# Designing a minibinder against thioredoxin I

The target is thioredoxin I from Sordariales.

Target sequence: MGGPVKHINSPHELKALLESTQYVIADFYADWCPPCKAIAPKYEELATQHAIPEYLAFAKINVDRVPALAQEHGINSMPSFTFFKDAKRVKVNGALKIEGADYMRLRDAAAKVGKLAQEKADAAEDLKR

Starting binder: SKEEAIRTAREILRRYQEELPSRDRRLILGIRAKYLIKQVREGEISPEEMFEALKAKYEELAQ

Co-folded model of the target and the binder:
Amino acid sequence: MGGPVKHINSPHELKALLESTQYVIADFYADWCPPCKAIAPKYEELATQHAIPEYLAFAKINVDRVPALAQEHGINSMPSFTFFKDAKRVKVNGALKIEGADYMRLRDAAAKVGKLAQEKADAAEDLKR
Amino acid sequence: SKEEAIRTAREILRRYQEELPSRDRRLILGIRAKYLIKQVREGEISPEEMFEALKAKYEELAQ
């Protein structure tokens, strides 16, 4: 389980992440999903580039391991990417989720959320001074 | 034929889903079947491989 991506193995683990991190991006995938495999390295790269402890986390959720989360979040195709702010599902760039291995939309969404998260982190750092 | 095999796979999927105890497991099997059918259409797997994989996934979900 190397790298900055958080692997979610239960609904409780996702809840805990949402409570400790202001923004979360979640990648719903399966091991038998070819487009999921194709985009996985790019998702890791985005996580490395944009994750900020307490402000932005990148989660991965294996739908075979946690089918209840796939159902709860309306996953009808894979990969699917969802977005959270303050533990609530939100739209990014007009979408509540990205369906398919659409790297361009994922990259743009990650960059937007990353900028917002960095601003929050910077503001918090200023208050500590 | 590929199309006849795909039609058969959809019927088998429906029958497997009727035997699964929960909505989340029925959802997962449906998504698995969608990718298997796509792979048959694209020539990446044979119809026989599709039927084997669908059965294996059903058996996993049904336990």
């Amino acid at each position: 389980m190397g790298g900055p991506v958080k692997h979610i193995n239960s609904p409780h683990e996702l809840k805990a992440l949402l409570e400790s991190t202001q923004y979360v991006i979640a990648d719903f995938y399966a091991d038998w999903c070819p487009p999921c495999k194709a985009i996985a390295p790019k998702y890791e790269e985005l996580a490395t580039q944009h994750a900020i402890p307490e402000y932005l986390a990148f989660a991965k959720i294996n739908v075979d391991r946690v089918p209840a989360l796939a159902q709860e979040h309306g996953i009808n195709s894979m990969p699917s990417f969802t977005f959270f702010k303050d533990a609530k599902r939100v739209k990014v760039n007009g979408a509540l989720k990205i369906e398919g291995a659409d790297y361009m939309r994922l990259r743009d969404a990650a960059a937007k959320v990353g900028k917002l998260a960095q601003e929050k982190a910077d503001a918090a750092e200023d208050l500590k001074r | 034929s590929k199309e006849e095999a795909i039609r058969t796979a959809r019927e088998i999927l429906r029958r497997y889903q009727e035997e699964l105890p929960s909505r989340d497991r029925r959802l997962i099997l449906g998504i698995r079947a969608k990718y298997l059918i796509k792979q048959v259409r694209e020539g990446e797997i044979s119809p026989e491989e599709m039927f084997e994989a669908l059965k294996a996934k059903y058996e996993e979900l049904a336990q």

All structures and binding outcomes here are computational predictions, and none has been measured.

## L27E/I31A

L27E/I31A is expected to reduce affinity relative to the starting design, which remains the baseline. Two hydrophobic side chains on the binder's second helix become an acid and a methyl group. Neither design docks reliably, so contacts cannot explain the difference.

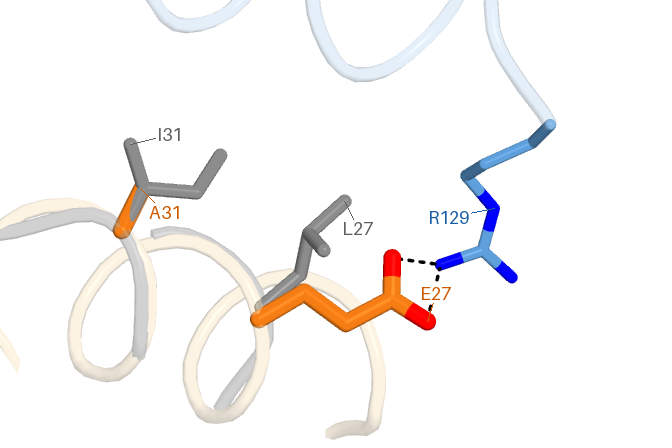
L27E/I31A overlaid near target Arg129, with old side chains gray, new ones orange and target residues blue. These views use one predicted model apiece and draw its polar contacts as dashes; the description keeps to bonds found in a majority of the models.

## D24Q/I28L/R32I

Predicted affinity also falls with D24Q/I28L/R32I. The variant removes two charges from helix 2 and moves a side-chain branch at position 28. Its placement on the target is still uncertain, leaving the cause open.

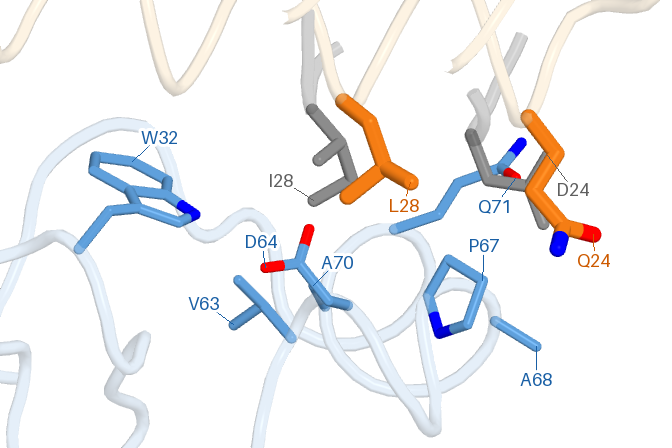
D24Q and I28L near target Asp64, Pro67 and Gln71.

## K34R/K57R

K34R/K57R is expected to enhance affinity greatly, and becomes the baseline. A well-defined complex emerges: binder Arg34, on helix 2, hydrogen-bonds to target Asn76 and the backbone of Ile75, while binder Arg57, on helix 3, forms a salt bridge with target Asp64.

Both substitutions preserve charge, so the gain plausibly comes from arginine's longer reach and its flat guanidinium group, which donates hydrogen bonds in several directions. Their individual shares are unknown.

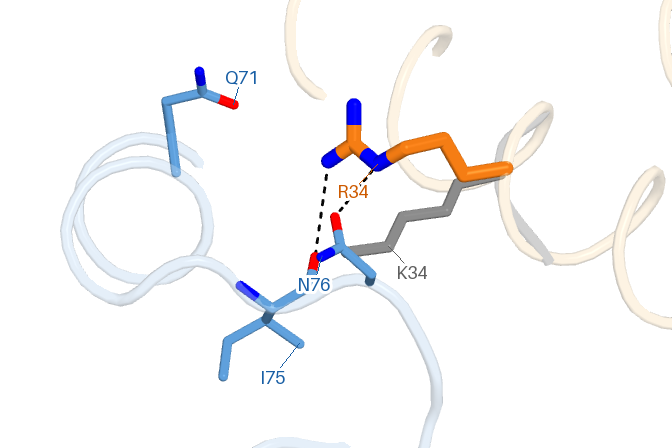
K34R overlaid beside target Gln71, Ile75 and Asn76.

## D24M/R32L/R34G

D24M/R32L/R34G is expected to reduce affinity sharply. In the baseline, binder Asp24 rests against target Pro67, and binder Arg32 against target Trp32. The variant has no dependable binding mode. Glycine cannot replace Arg34's side-chain hydrogen bonds and tends to destabilize helices, though all three changes may contribute.

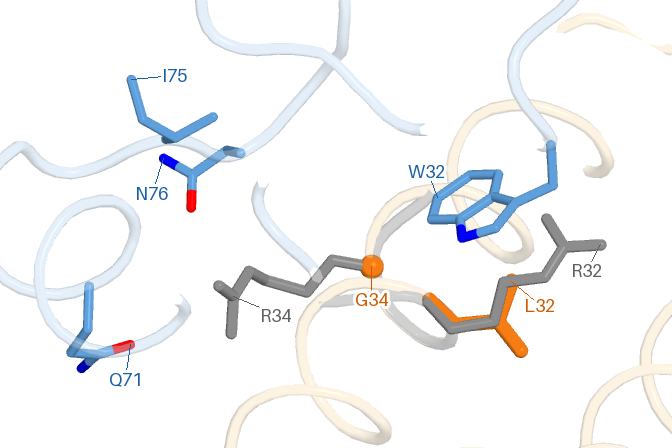
R32L and R34G overlaid near target Trp32, Ile75 and Asn76.

## L27Y/R32I/R34L

A large loss of affinity is predicted for L27Y/R32I/R34L. Binder Leu27, which lies against target Pro67 and Gln71, grows into an aromatic residue, and two arginines turn hydrophobic. Docking becomes uncertain. Leucine suits a helix well, which hints that position 34 needs more than helix stability.

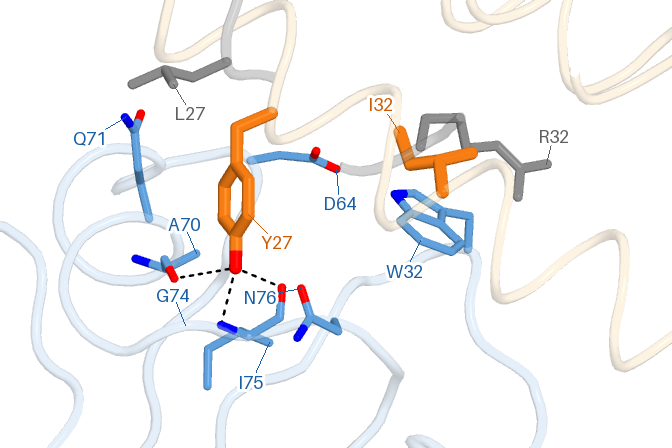
L27Y and R32I with target Trp32, Ala70 and Gln71.

## D24L/I31D/R32D

D24L/I31D/R32D is expected to reduce affinity severely. Binder Ile31 normally covers target Val63 and Pro67, but this variant finds no clear placement. Burying aspartate on that nonpolar patch is probably costly, and both new acids could repel target Asp64.

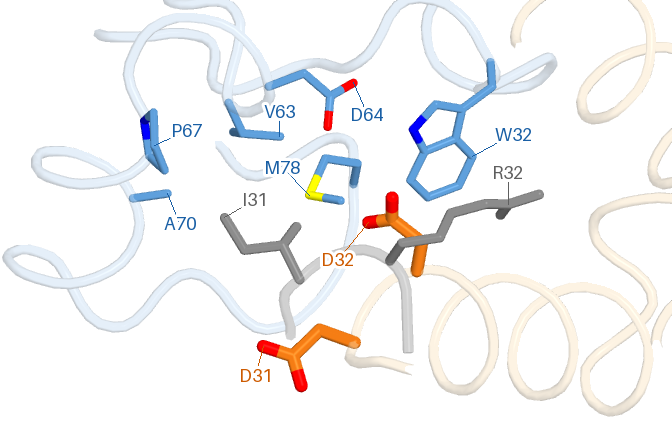
I31D and R32D near target Trp32, Val63, Asp64 and Pro67.

## R23K/D24M/I28R

With R23K/D24M/I28R, predicted affinity drops steeply. In the baseline binder, Arg23 has no consistent partner, Asp24 touches target Pro67, and Ile28 sits against target Asp64 and Pro67. The variant cannot be positioned reliably, so the responsible substitution is unclear.

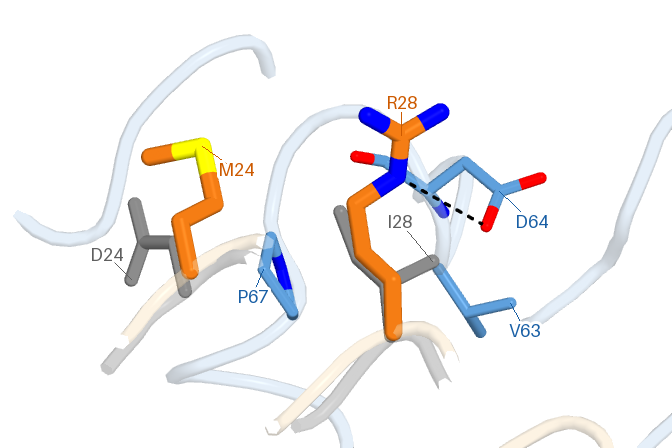
D24M and I28R beside target Val63, Asp64 and Pro67.

## I28R/R32K

I28R/R32K is expected to enhance affinity, and both substitutions join the baseline. Binder Arg28 keeps isoleucine's packing against target Asp64 and Pro67 and adds a salt bridge to Asp64. Binder Lys32 still leans on target Trp32.

Arginine can pack with its carbon stem while its tip pairs with an acid, a likely source of the gain, although R32K may help. The preceding loss therefore seems to depend on the substitutions accompanying I28R.

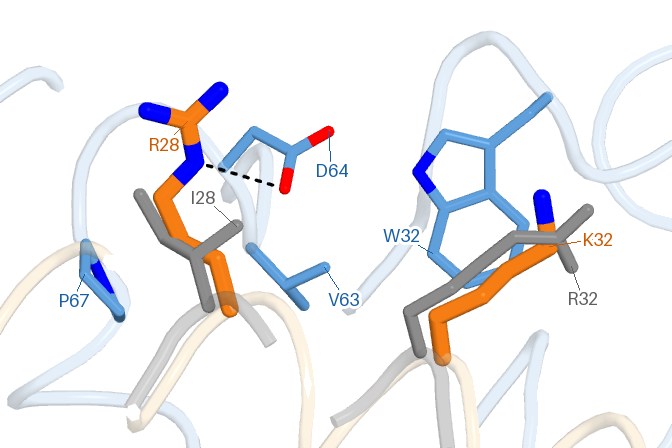
I28R/R32K with target Trp32, Asp64 and Pro67.

## R28E/R34V

R28E/R34V is expected to reduce affinity greatly. Glutamate puts a like charge where the binder paired with target Asp64, and valine's side chain cannot hydrogen-bond to the target's Ile75–Asn76 loop. Either could explain why the complex is no longer well defined.

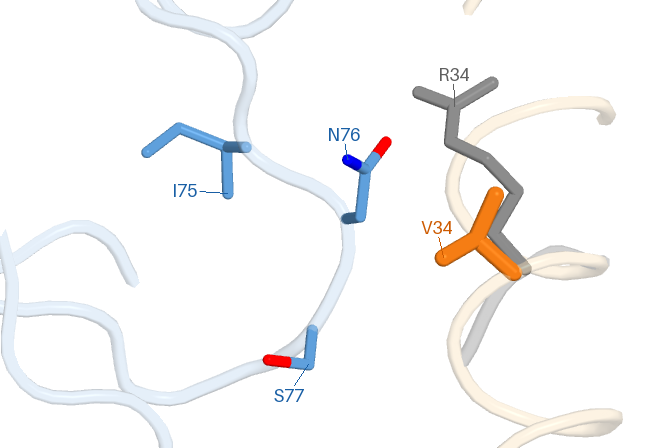
R34V overlaid beside target Ile75, Asn76 and Ser77.

## R23K/L27F

Predicted affinity is essentially unchanged by R23K/L27F, so the baseline stays. Binder Arg23 now hydrogen-bonds to target Gln71, which lysine only grazes. Binder Phe27 keeps leucine's contact with Gln71 but exchanges target Pro67 for Ala70.

The binder also shifts. Its Asp24 gains a hydrogen bond to Gln71, its Ile31 slides from target Val63 and Pro67 to Ile75 and Asn76, and its Arg34 releases the Ile75 backbone. Gains and losses appear to cancel.

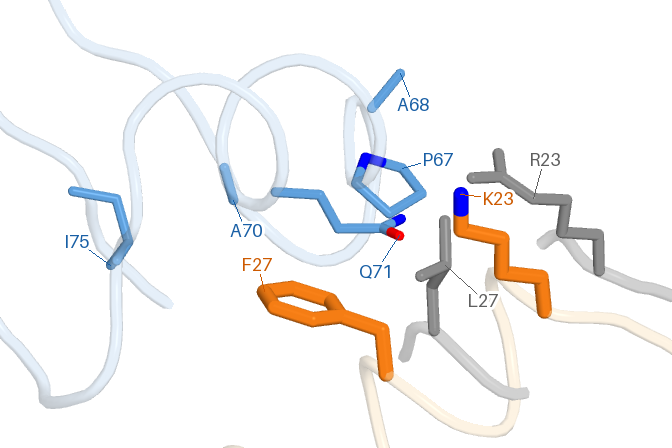
R23K/L27F near target Pro67, Ala70 and Gln71.

## R28G/Q39R

R28G/Q39R is expected to reduce affinity sharply. Binder Gly28 loses the salt bridge and most of the packing against target Asp64 and Pro67. Binder position 39 makes no lasting contact before or after, so the missing Arg28 side chain is the likelier cause.

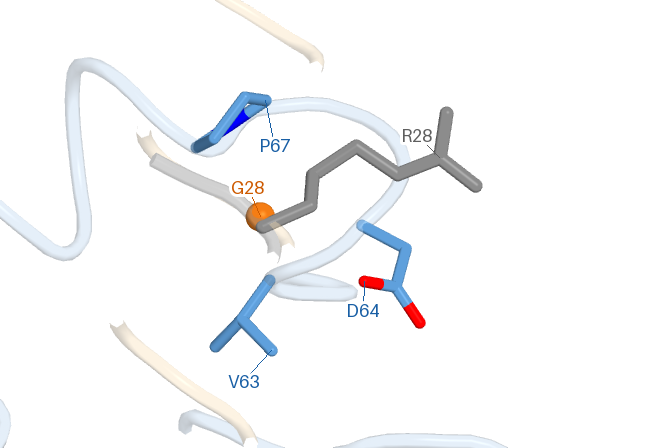
R28G beside target Val63, Asp64 and Pro67.

## I31F/K32I

Much lower affinity is predicted for I31F/K32I. The baseline's Ile31 nestles among target Trp32, Val63, Pro67 and Met78, whereas the variant has no convincing fit. A rigid ring may be too bulky there, though replacing binder Lys32 beside the target's tryptophan could also matter.

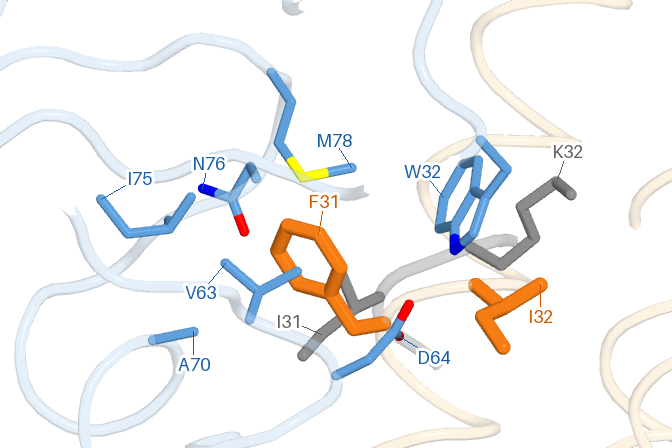
I31F/K32I with target Trp32, Val63 and Met78.

## R23K/I31K

R23K/I31K is expected to reduce affinity severely. The binder loses the arginine that bonds to target Gln71, gains a charge facing the hydrophobic patch, and no longer docks reliably. Because R23K is tolerated alongside L27F, suspicion falls mainly on Lys31.

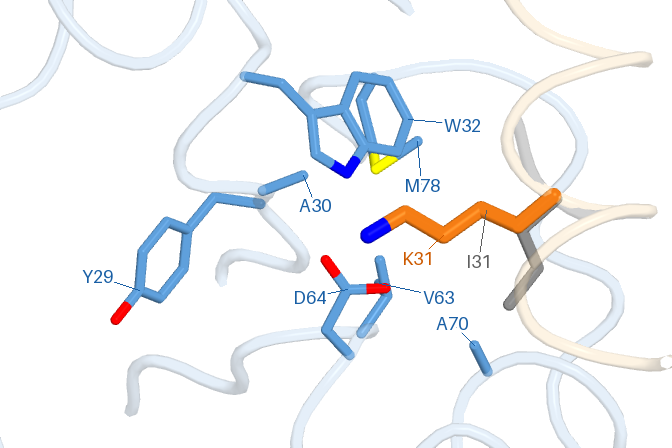
I31K overlaid near target Trp32, Val63 and Met78.

## L27Y/R28K

Predicted affinity declines with L27Y/R28K. Binder Tyr27 adds contact with target Ala70 and a hydrogen bond to the Ile75 backbone. Binder Lys28 keeps its packing but trades the salt bridge with target Asp64 for a bond to that residue's backbone.

As the binder shifts, its Ile31 leaves target Val63 and Pro67 for Asn76, and its Arg34 switches from the backbone of Ile75 to that of Asn76. The new contacts apparently do not repay the losses.

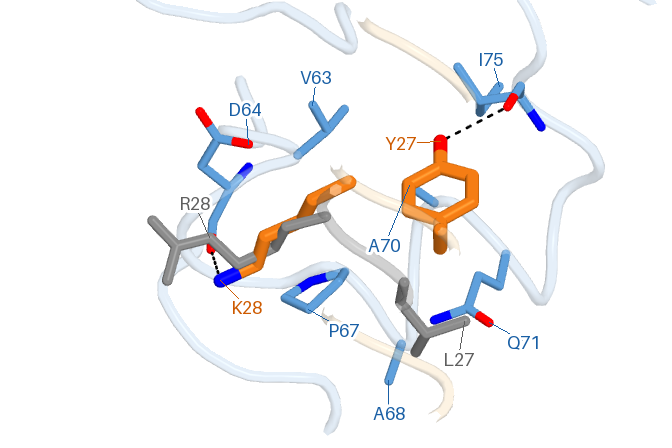
L27Y/R28K near target Asp64, Pro67, Ala70 and Ile75.

## R28G/K32F

R28G/K32F is expected to reduce affinity greatly. Binder Phe32 maintains contact with target Trp32, but binder Gly28 scarcely reaches target Asp64 and Pro67. A second large loss with R28G, now with a different partner, strengthens the case for arginine here.

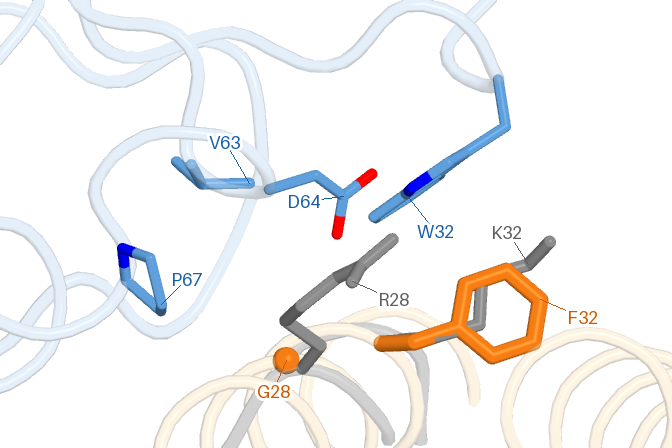
R28G/K32F with target Trp32, Asp64 and Pro67.

## I31Y/R57N

A steep fall in affinity is predicted for I31Y/R57N. Binder Tyr31 retains isoleucine's partners, adds target Ala70, and hydrogen-bonds to the backbones of Pro67 and Gln71. However, binder Asn57 gives up the salt bridge to target Asp64, binder Arg34 loses its bonds to target Ile75 and Asn76, and binder Tyr35 leaves target Met78. The larger ring may gain contacts at its neighbors' expense, but its effect cannot be separated from that of R57N.

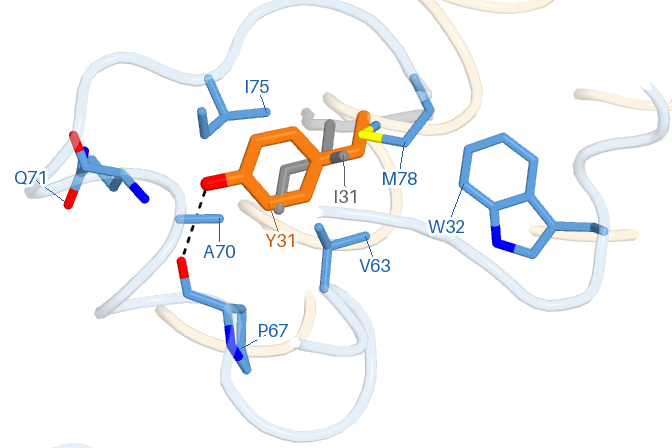
I31Y among target Trp32, Pro67, Gln71 and Met78.

## R25L/L27F/I31L

R25L/L27F/I31L is expected to enhance affinity, and all three substitutions are kept. Binder Phe27 lies against target Ala70 and Gln71, leaving Pro67. Binder Leu31 holds on to target Trp32, Val63 and Met78 while exchanging Pro67 for Asn76. Nearby, binder Arg34 swaps its earlier hydrogen bonds for one to the Asn76 backbone, and binder Tyr35 moves from target Met78 to Pro35.

Leucine matches isoleucine's size but branches farther out, which may improve the fit. Binder position 25 has no steady target contact in either form, but an indirect effect is possible, and no single substitution can take the credit.

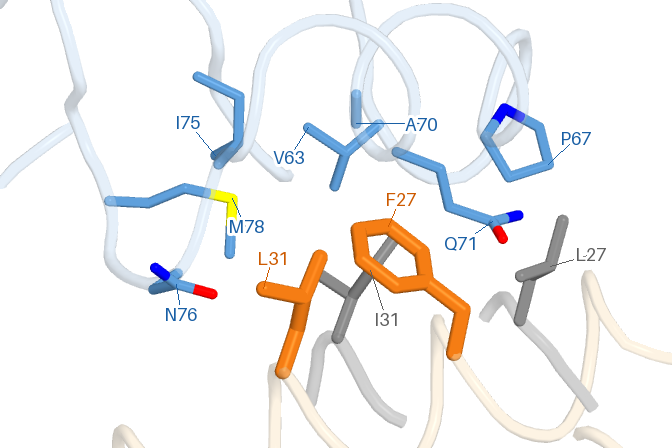
L27F and I31L near target Val63, Ala70, Gln71 and Met78.

## The final design

The best design overall carries R25L/L27F/I28R/I31L/R32K/K34R/K57R. It has a confidently modelled interface and far higher predicted affinity than the start.

Final binder: SKEEAIRTAREILRRYQEELPSRDLRFRLGLKARYLIKQVREGEISPEEMFEALKARYEELAQ

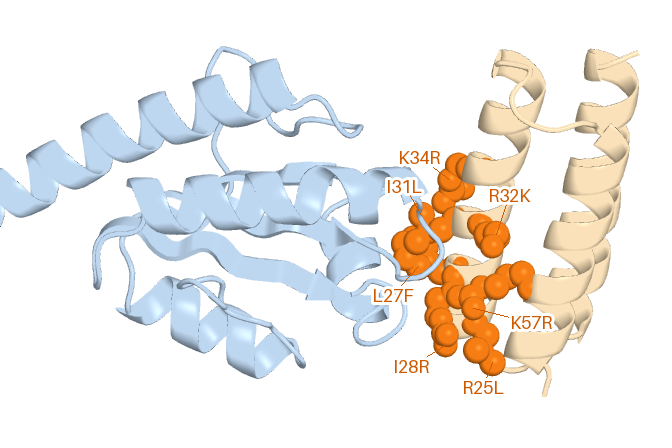
The final complex, with the target pale blue, the binder pale orange and side chains that differ from the start as orange spheres.

## What this target wants from a binder

The predictions favor a helix with a nonpolar center and arginines around it. Binder position 31 suits leucine or isoleucine, facing target Trp32, Val63 and Met78. On either side, binder Phe27 covers target Ala70 and Gln71, and binder Tyr35 meets target Trp32, Pro34 and Pro35.

Arginines at binder positions 28 and 57 pair with target Asp64, while those at 34 and 23 hydrogen-bond to the target's Asn76 backbone and Gln71, respectively. The favored binders also keep Asp24 against target Pro67, and lysine or arginine at position 32 against target Trp32.

The predictions argue against charged or aromatic residues at binder position 31, glycine or an acid at 28, and replacing Arg34 or Arg57. Since every variant combines substitutions, these preferences are inferred, with the most consistent support at positions 28, 31 and 34.